Substitutions in an antibody Fv modelled against a Delftia replication region DNA-binding domain

The target, Replication region DNA-binding N-term from Delftia: MSRPDELSKQQEEASQKNDESIIEAFKKLEAEVGPGRRLPTVETVASMSGVARNTVRNRDWALKRLKHIKEAYKAARVGKDIAAGAESQPTPAQLVTALQEQVDGLLRQNAMLYEEVLYLRKLVATKDLELDELRSSRELSGNVRYLR

The starting Fv: VH: QVQLQQSDAELVKPGASVKISCKASGYTFTSYPMHWAKQKPEQGLEWIGYINPLNGLTKYNEKFKGKATLTADKSSSTAYMQLNSLTSEDSAVYFCKRFDPDHWGQGTTLTVSS VL: DIQMTQSPASLSVSVGETVTITCRASENIDDDLAWYQQKQGKSPQLLVYAADILGDGVPSRFSGSGSGTQYSLKINSLQSEDFGSYYCQHENSSRSTFGGGTRLEIK

Predicted structure:
Amino acid sequence: MSRPDELSKQQEEASQKNDESIIEAFKKLEAEVGPGRRLPTVETVASMSGVARNTVRNRDWALKRLKHIKEAYKAARVGKDIAAGAESQPTPAQLVTALQEQVDGLLRQNAMLYEEVLYLRKLVATKDLELDELRSSRELSGNVRYLR
Amino acid sequence: QVQLQQSDAELVKPGASVKISCKASGYTFTSYPMHWAKQKPEQGLEWIGYINPLNGLTKYNEKFKGKATLTADKSSSTAYMQLNSLTSEDSAVYFCKRFDPDHWGQGTTLTVSS
Amino acid sequence: DIQMTQSPASLSVSVGETVTITCRASENIDDDLAWYQQKQGKSPQLLVYAADILGDGVPSRFSGSGSGTQYSLKINSLQSEDFGSYYCQHENSSRSTFGGGTRLEIK
């Protein structure tokens, strides 16, 4: 197994670091669903990640995850409307409709978590390949020199 | 509860200056930029600029550079907008606004009489 | 900077009708767009933020949509309290611009 090219390895490491930073930003943003402190936008994710807007925009998985966060914000609002509506004594039909909308919002939020699992599995696979490459490189280089 | 209380309406002569205040309460003043907007009667809203109360950093709409000066006093949690060399074109309602979530002041009516 | 083109400038409609107001940005604004309602003599009130998220307490007959450079506010089953002026706004950490506004009047 040949050693990777230094330029190619540097480019891959930078891209993976960007992915990790963007994922951490998404985790923080997802944890804040409903408070309204942070806007679920490309600008917000880029700012939280320390990357350019184009870096976020060029990743389809990031745009899809951002859309799912927006759906979670919408679901959280539906739940808040149900609580406010309780003071006005809504009809059973109105309650069913509001709860169905909340369930739909939670299902969309659940899909967001599934997308994160898929990304993390890809990241683990990438790290496993990196480890295998390092192990093979160490075996091909022979034993480490004796150092004292 | 977040509240932005603006100073009272002003009636001033052309050529004068005026300083409009916006006192913030119910949140950490230095954590949110304060924005200002202008609205002439029967016209739309125009963004003037913002100030970051923590460090005094400002950004202005090019149209209002030289006309408006934004400042903030951390100790009183109050933002200020000074308007210079007033003309009848400066007659408007001026709003302060905090971003995220949005909170608006009640507006300050400025009338520049000829 | 960014130009925001809002249309129509005014609209005369009846209670119960559906209204759509549009806002076009001169470049991609990545859903950094809000919609406001303003009654005469009052401060603007947030309706929609992040292009399509309803603000707290806003009736569900309001909805936002769009992406990139094209955005819309839709009002279904217009109510008498919905007449007034509407504005879009692009705002982020470095810039802010209002659309020209739409006056919504009773036919």

The site ran from a loop at G36 to T41 into helical stretches bearing V42, E43 and the basic residues R53, R57, K70, K74, R77 and K80. The light chain made most of the starting contacts, with CDR-L1 facing R53 and R57, CDR-L2 lying along K70 to K80, and CDR-L3 meeting E43. CDR-H3 rested against L39.

Binder residues carry H: or L: for the heavy or light chain, target residues have no prefix, and numbering is sequential along each chain. All structures and effects here are predictions from a structural model, and none was checked by experiment. Each variant was built on, and compared with, the best design so far, called the baseline.

The first variant was L:D30N in CDR-L1, where the aspartate lay against V42 and R53 and formed salt bridges with R53 and R57. It was computed to be strongly unfavorable, and the Fv could no longer be placed reliably. Asparagine is about the same size but neutral, so the likely cause was the loss of negative charge between two arginines.

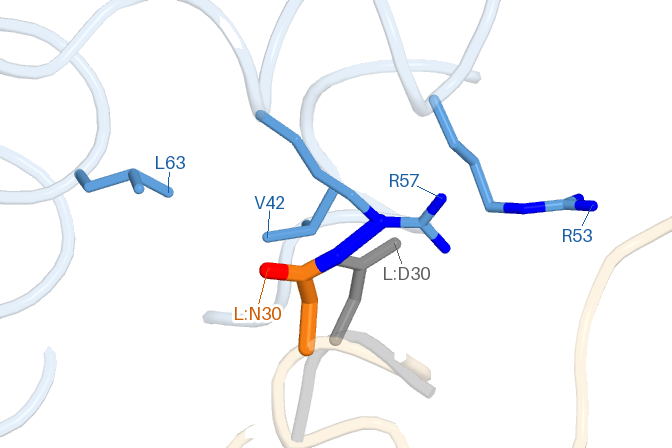
L:D30N near V42, R53 and R57, with the old side chain in gray, the new one in orange and target residues in blue. Here and below, any dashes link polar atoms that lie close in one sampled model; a bond that most other predictions lack is treated as absent in the text.

Next came L:D52F with L:I53V in CDR-L2. The aspartate had paired with K70 and K74, and the isoleucine had packed against P40, K70 and Y73. Together they were computed to be unfavorable, with no dependable pose. Phenylalanine cannot form salt bridges and valine offers less packing surface, so either could have been responsible.

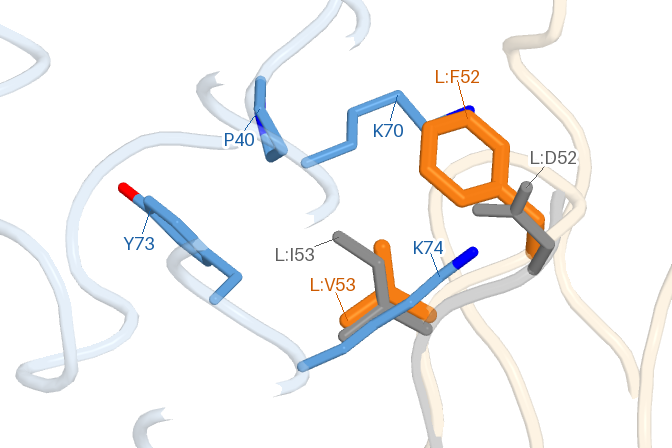
L:D52F and L:I53V laid onto the earlier pose, with P40, K70, Y73 and K74.

L:D32F was combined with L:D52E. In CDR-L1, L:D32 had hydrogen-bonded to T41 while sitting near the like charge of E43, and L:D52 had bridged to the two lysines. The computed effect was strongly unfavorable, and the binding mode became uncertain. Glutamate kept the charge, which made the bulky ring in a polar spot the more obvious suspect, but the two were not separated.

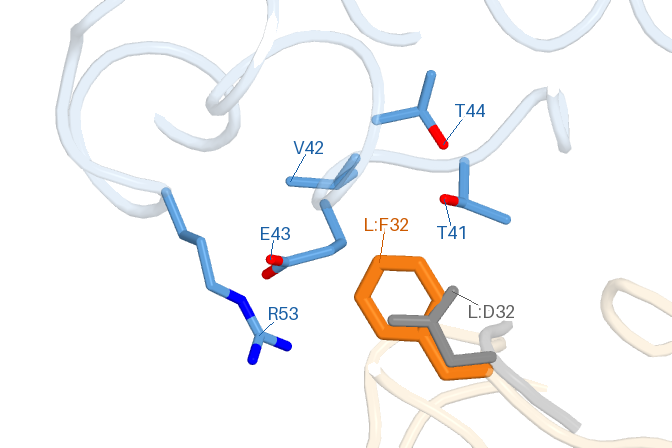
L:D32F laid onto the earlier pose, among T41, V42, E43 and R53.

Another variant joined L:N28D, at a CDR-L1 residue that grazed R57, with L:Y49F, at a framework tyrosine resting on L39. This was computed to be unfavorable. No trustworthy pose emerged, and the old contacts offered little explanation, since an acid near R57 and a retained ring both looked compatible.

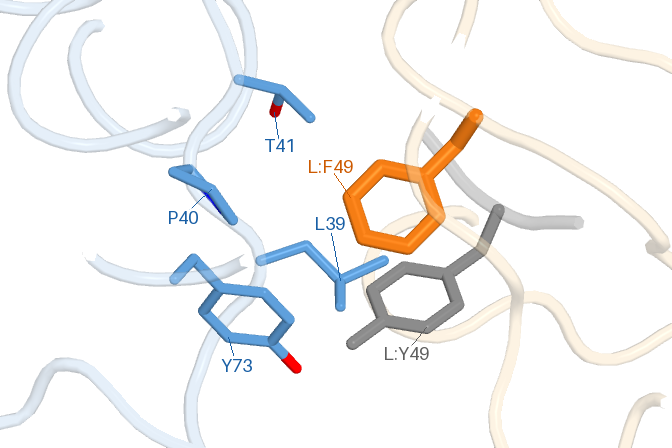
L:Y49F beside L39, P40, T41 and Y73.

H:P101V in CDR-H3 came with L:N92Q in CDR-L3. The proline had only brushed G36, and the asparagine had packed against E43. The pair was computed to be favorable and became the baseline. Both new residues kept the same partners, but H:F99 gained packing on E43 and S47, and L:D32 a hydrogen bond to the V42 backbone. L:A50 lost its contact with P40 and its backbone hydrogen bond to K70, and L:D52 its K70 salt bridge. A small resettling of the interface may have produced the gain.

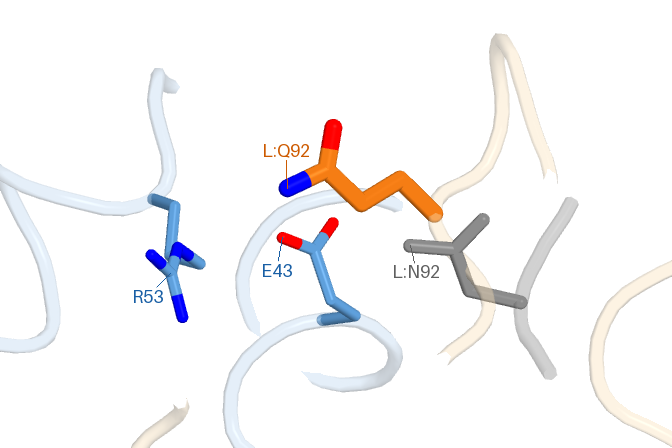
L:N92Q with E43 and R53.

L:I53M replaced an isoleucine that now lay against K70, Y73 and K74. It was computed to be unfavorable. Methionine touched the same three residues, and the hydrogen bond and salt bridge to K70 returned, but L:Y49 lost its packing on Y73 and L:D56 its salt bridge to K80. The longer, more flexible side chain may have shifted CDR-L2 along the helix.

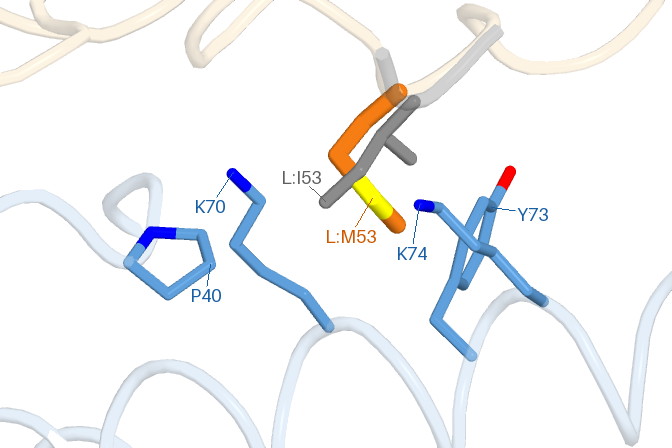
L:I53M against P40, K70, Y73 and K74.

L:N28R and L:H90Y changed residues that lightly touched R57 and R53, respectively. The combination was computed to be strongly unfavorable. The new arginine put positive charge close to R57, while the tyrosine in CDR-L3 still hardly reached R53. L:D32 also traded its packing on T41 and its bond to the E43 backbone for a hydrogen bond to T41. Repulsion was a plausible cause, although the larger ring could have contributed.

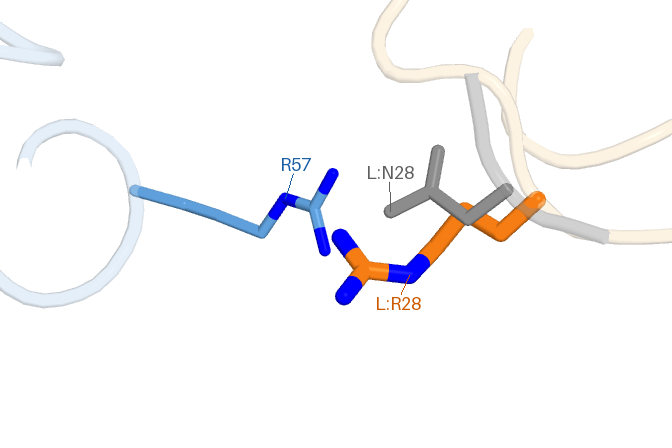
L:N28R next to R57.

L:N28T then altered the asparagine at the edge of R57 by itself. This was computed to be unfavorable. Threonine made no lasting target contact, while L:A50 regained its bond to K70 and L:I53 packed on P40. The contacts explained little, but every variant replacing L:N28 had lost ground, so asparagine may have helped shape CDR-L1.

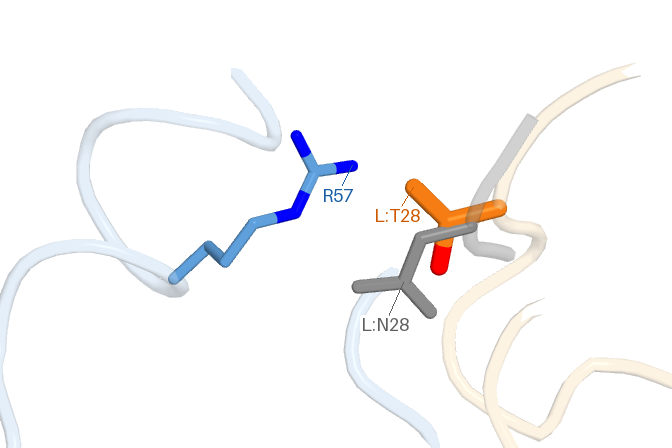
L:N28T next to R57.

H:N52L, at a CDR-H2 position with no persistent target contact, was paired with L:Q92D, where glutamine packed on E43. The result was computed to be unfavorable. The leucine stayed clear of the target, the aspartate still lay against E43, and H:F99 lost its own E43 contact. Placing one acid against another was a likely cost, though an indirect effect of the leucine remained possible.

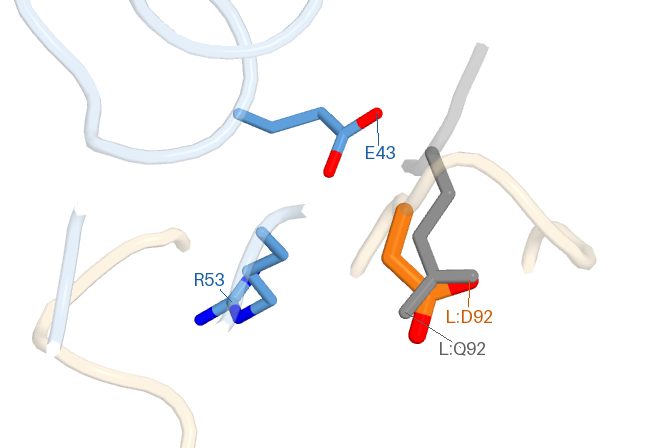
L:Q92D with E43 and R53.

L:D30N was tried on the current baseline, where the aspartate packed on V42 and R57 and bridged to R53 and R57. Once more it was computed to be strongly unfavorable and left the pose unresolved. The same result in two backgrounds strengthened the inference that this charge anchored the Fv.

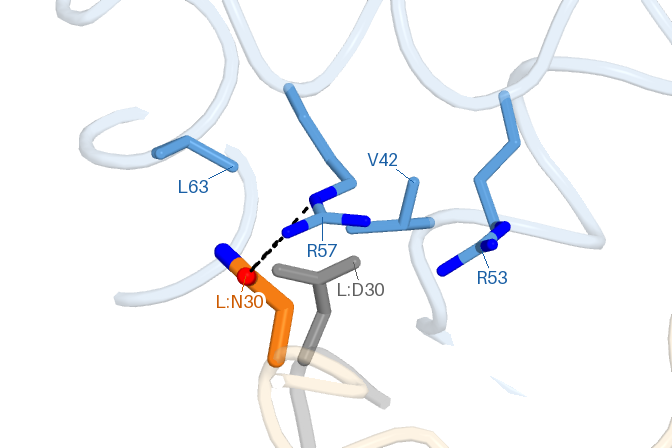
L:D30N near V42, R53 and R57.

H:V101P restored the original proline in place of a valine that only skimmed G36. The reversion was computed to be unfavorable. Proline packed on G36, H:D100 bonded to the L39 backbone and both polar contacts to K70 returned, but H:F99 left E43 and S47. This isolated a benefit of valine, probably from letting CDR-H3 take a shape that seated H:F99.

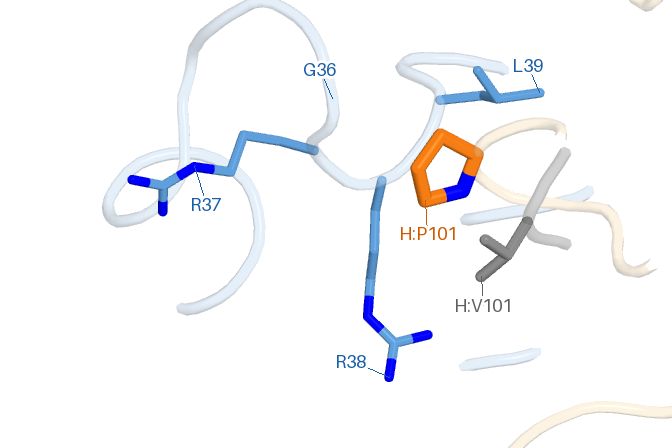
H:V101P along G36, R37, R38 and L39.

H:Y32W and L:S93A were made together. The CDR-H1 tyrosine had packed on and hydrogen-bonded to R38, and the CDR-L3 serine had made glancing contact with E43 and S47. They were computed to be strongly unfavorable. Tryptophan kept the packing without the hydrogen bond, alanine bonded to E43 through its backbone, and H:F99 again lost E43 and S47. Either the larger ring or the missing serine hydroxyl might have disturbed the fit.

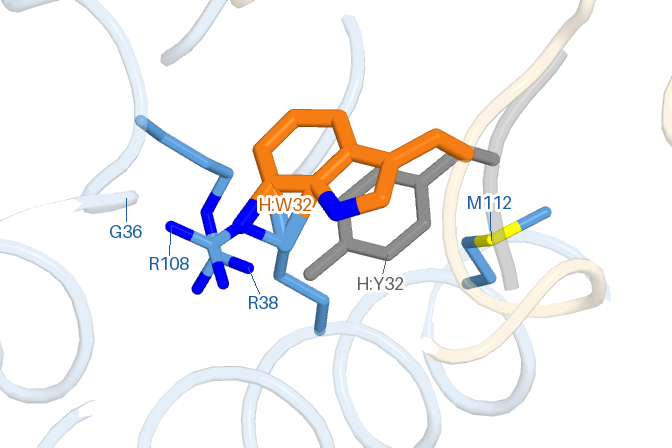
H:Y32W near G36 and R38, with the old binder laid onto the new pose.

H:D100M replaced a CDR-H3 aspartate that packed against R38 and formed a salt bridge with it. It was computed to be favorable and was carried forward. Methionine packed on R38, T44 and S47 and made a backbone-to-backbone hydrogen bond with L39, while H:V101 settled against G36 and R38. The broader packing apparently outweighed the salt bridge, as can happen when an ion pair is exposed to water.

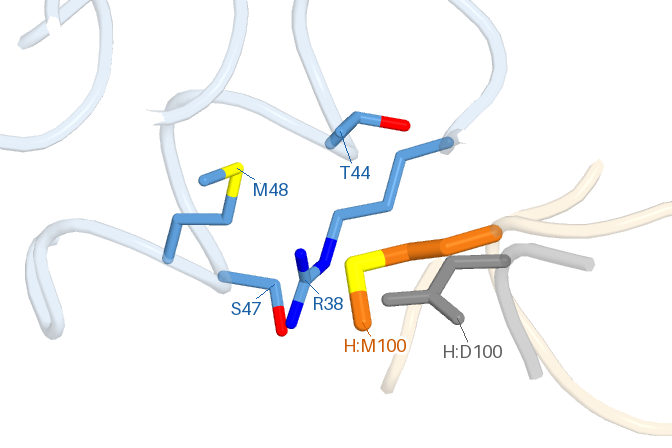
H:D100M among R38, T44, S47 and M48.

L:Y49F was tested alone, with the tyrosine now packed against L39, P40 and Y73. It was computed to be roughly neutral and was not kept. Phenylalanine held all three contacts, suggesting that the ring did the work. That also cast suspicion on L:N28D in the earlier pairing, although the baseline had since changed.

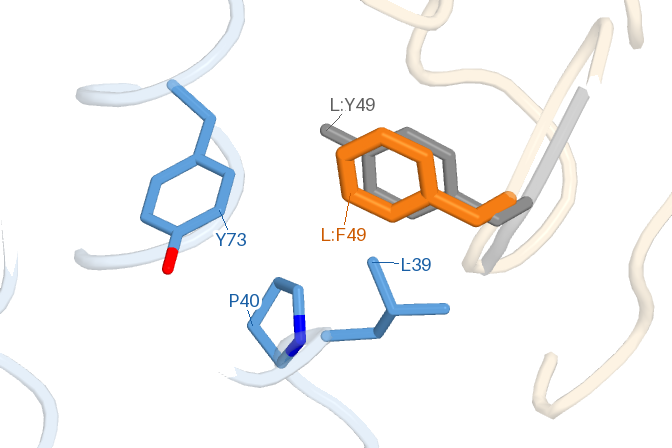
L:Y49F against L39, P40 and Y73.

H:Y32F was combined with L:D31G. The tyrosine had packed on R38 and hydrogen-bonded to it, and the CDR-L1 aspartate had only a marginal contact with K70. This variant was computed to be favorable, and both substitutions entered the baseline. Phenylalanine stayed on R38, while glycine had no stable target contact. No new contact explained the gain, and neither substitution could be credited alone. The hydrogen bond to R38 seemed dispensable, so its loss probably did not explain the tryptophan variant.

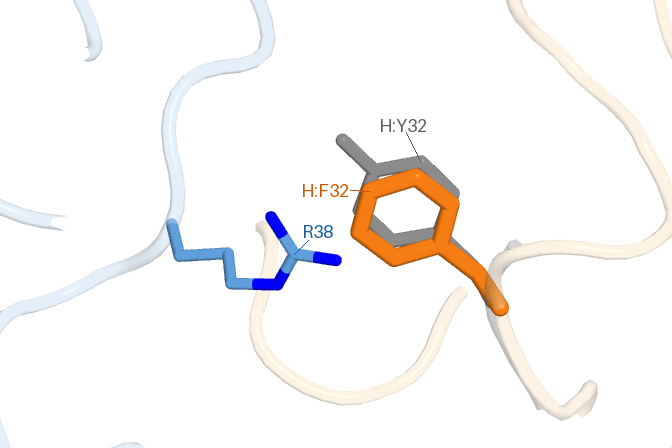
H:Y32F beside R38, with the old binder laid onto the new pose.

L:Y49F was repeated on this baseline, where the tyrosine still met L39, P40 and Y73. The computed effect was again about neutral, and tyrosine was retained. The packing was unchanged, consistent with a hydroxyl that contributed little.

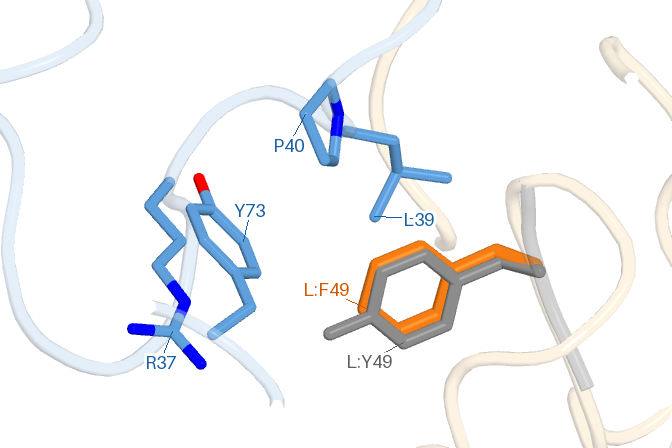
L:Y49F with R37, L39, P40 and Y73.

H:S31T came with L:D32S. The CDR-H1 serine had grazed R38, whereas the aspartate had packed on T41 and V42, bonded to the backbone of V42 and E43, and bridged to R53. The pair was computed to be strongly unfavorable. Threonine made no steady contact, and the new serine only brushed T41 and E43. L:E27 picked up a salt bridge to R53, but L:I29 lost its backbone bond there and H:F99 left E43. Losing the aspartate's network was the likelier cause, in keeping with the L:D32F variant, though neither tested that position alone.

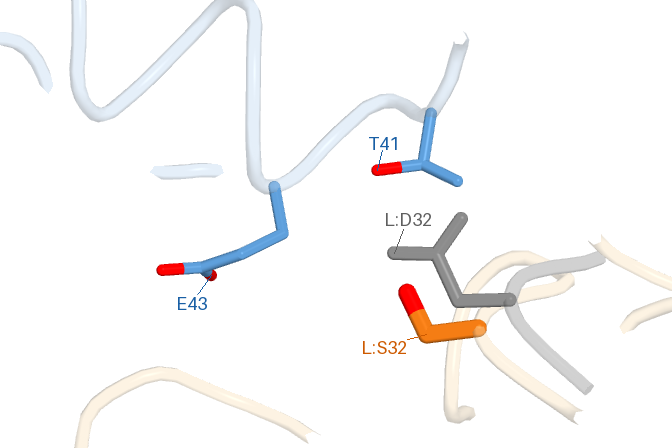
L:D32S near T41 and E43, with the old binder laid onto the new pose.

The best design overall carried H:Y32F, H:D100M, H:P101V, L:D31G and L:N92Q. It was computed to be far more favorable than the start, with moderate confidence in its modelled interface.

Its sequence: VH: QVQLQQSDAELVKPGASVKISCKASGYTFTSFPMHWAKQKPEQGLEWIGYINPLNGLTKYNEKFKGKATLTADKSSSTAYMQLNSLTSEDSAVYFCKRFMVDHWGQGTTLTVSS VL: DIQMTQSPASLSVSVGETVTITCRASENIDGDLAWYQQKQGKSPQLLVYAADILGDGVPSRFSGSGSGTQYSLKINSLQSEDFGSYYCQHEQSSRSTFGGGTRLEIK

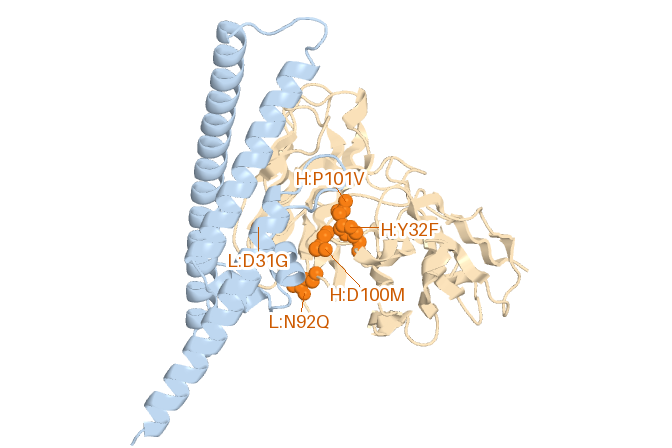
The final complex, with the target in pale blue, the binder in pale orange and side chains that differ from the start as orange spheres.

Against this target, the predictions favored negative charge facing R53 and R57, most clearly an aspartate at L:30 and probably another at L:32, where it also bonded to the backbone of V42 and E43. Along the helix from K70 to K80, the favored design had isoleucine at L:53, acids at L:52 and L:56 for K74 and K80, and backbone bonds to R77. An aromatic ring at L:49, either tyrosine or phenylalanine, covered L39, P40 and Y73.

Around R38, the predictions preferred nonpolar packing, with methionine at H:100 and valine at H:101, accompanied by phenylalanine at H:32 and by H:F99 resting on E43 and S47. Neutral polar residues at L:92 and L:93 met E43.

They argued against neutralizing L:D30, replacing L:N28, lengthening L:I53 to methionine or returning proline to H:101. Paired variants suggested, less firmly, avoiding positive charge near R57, an acid at L:92 and tryptophan at H:32. Extra polar contacts to K70 were a poor guide, since they repeatedly appeared in variants computed to be unfavorable.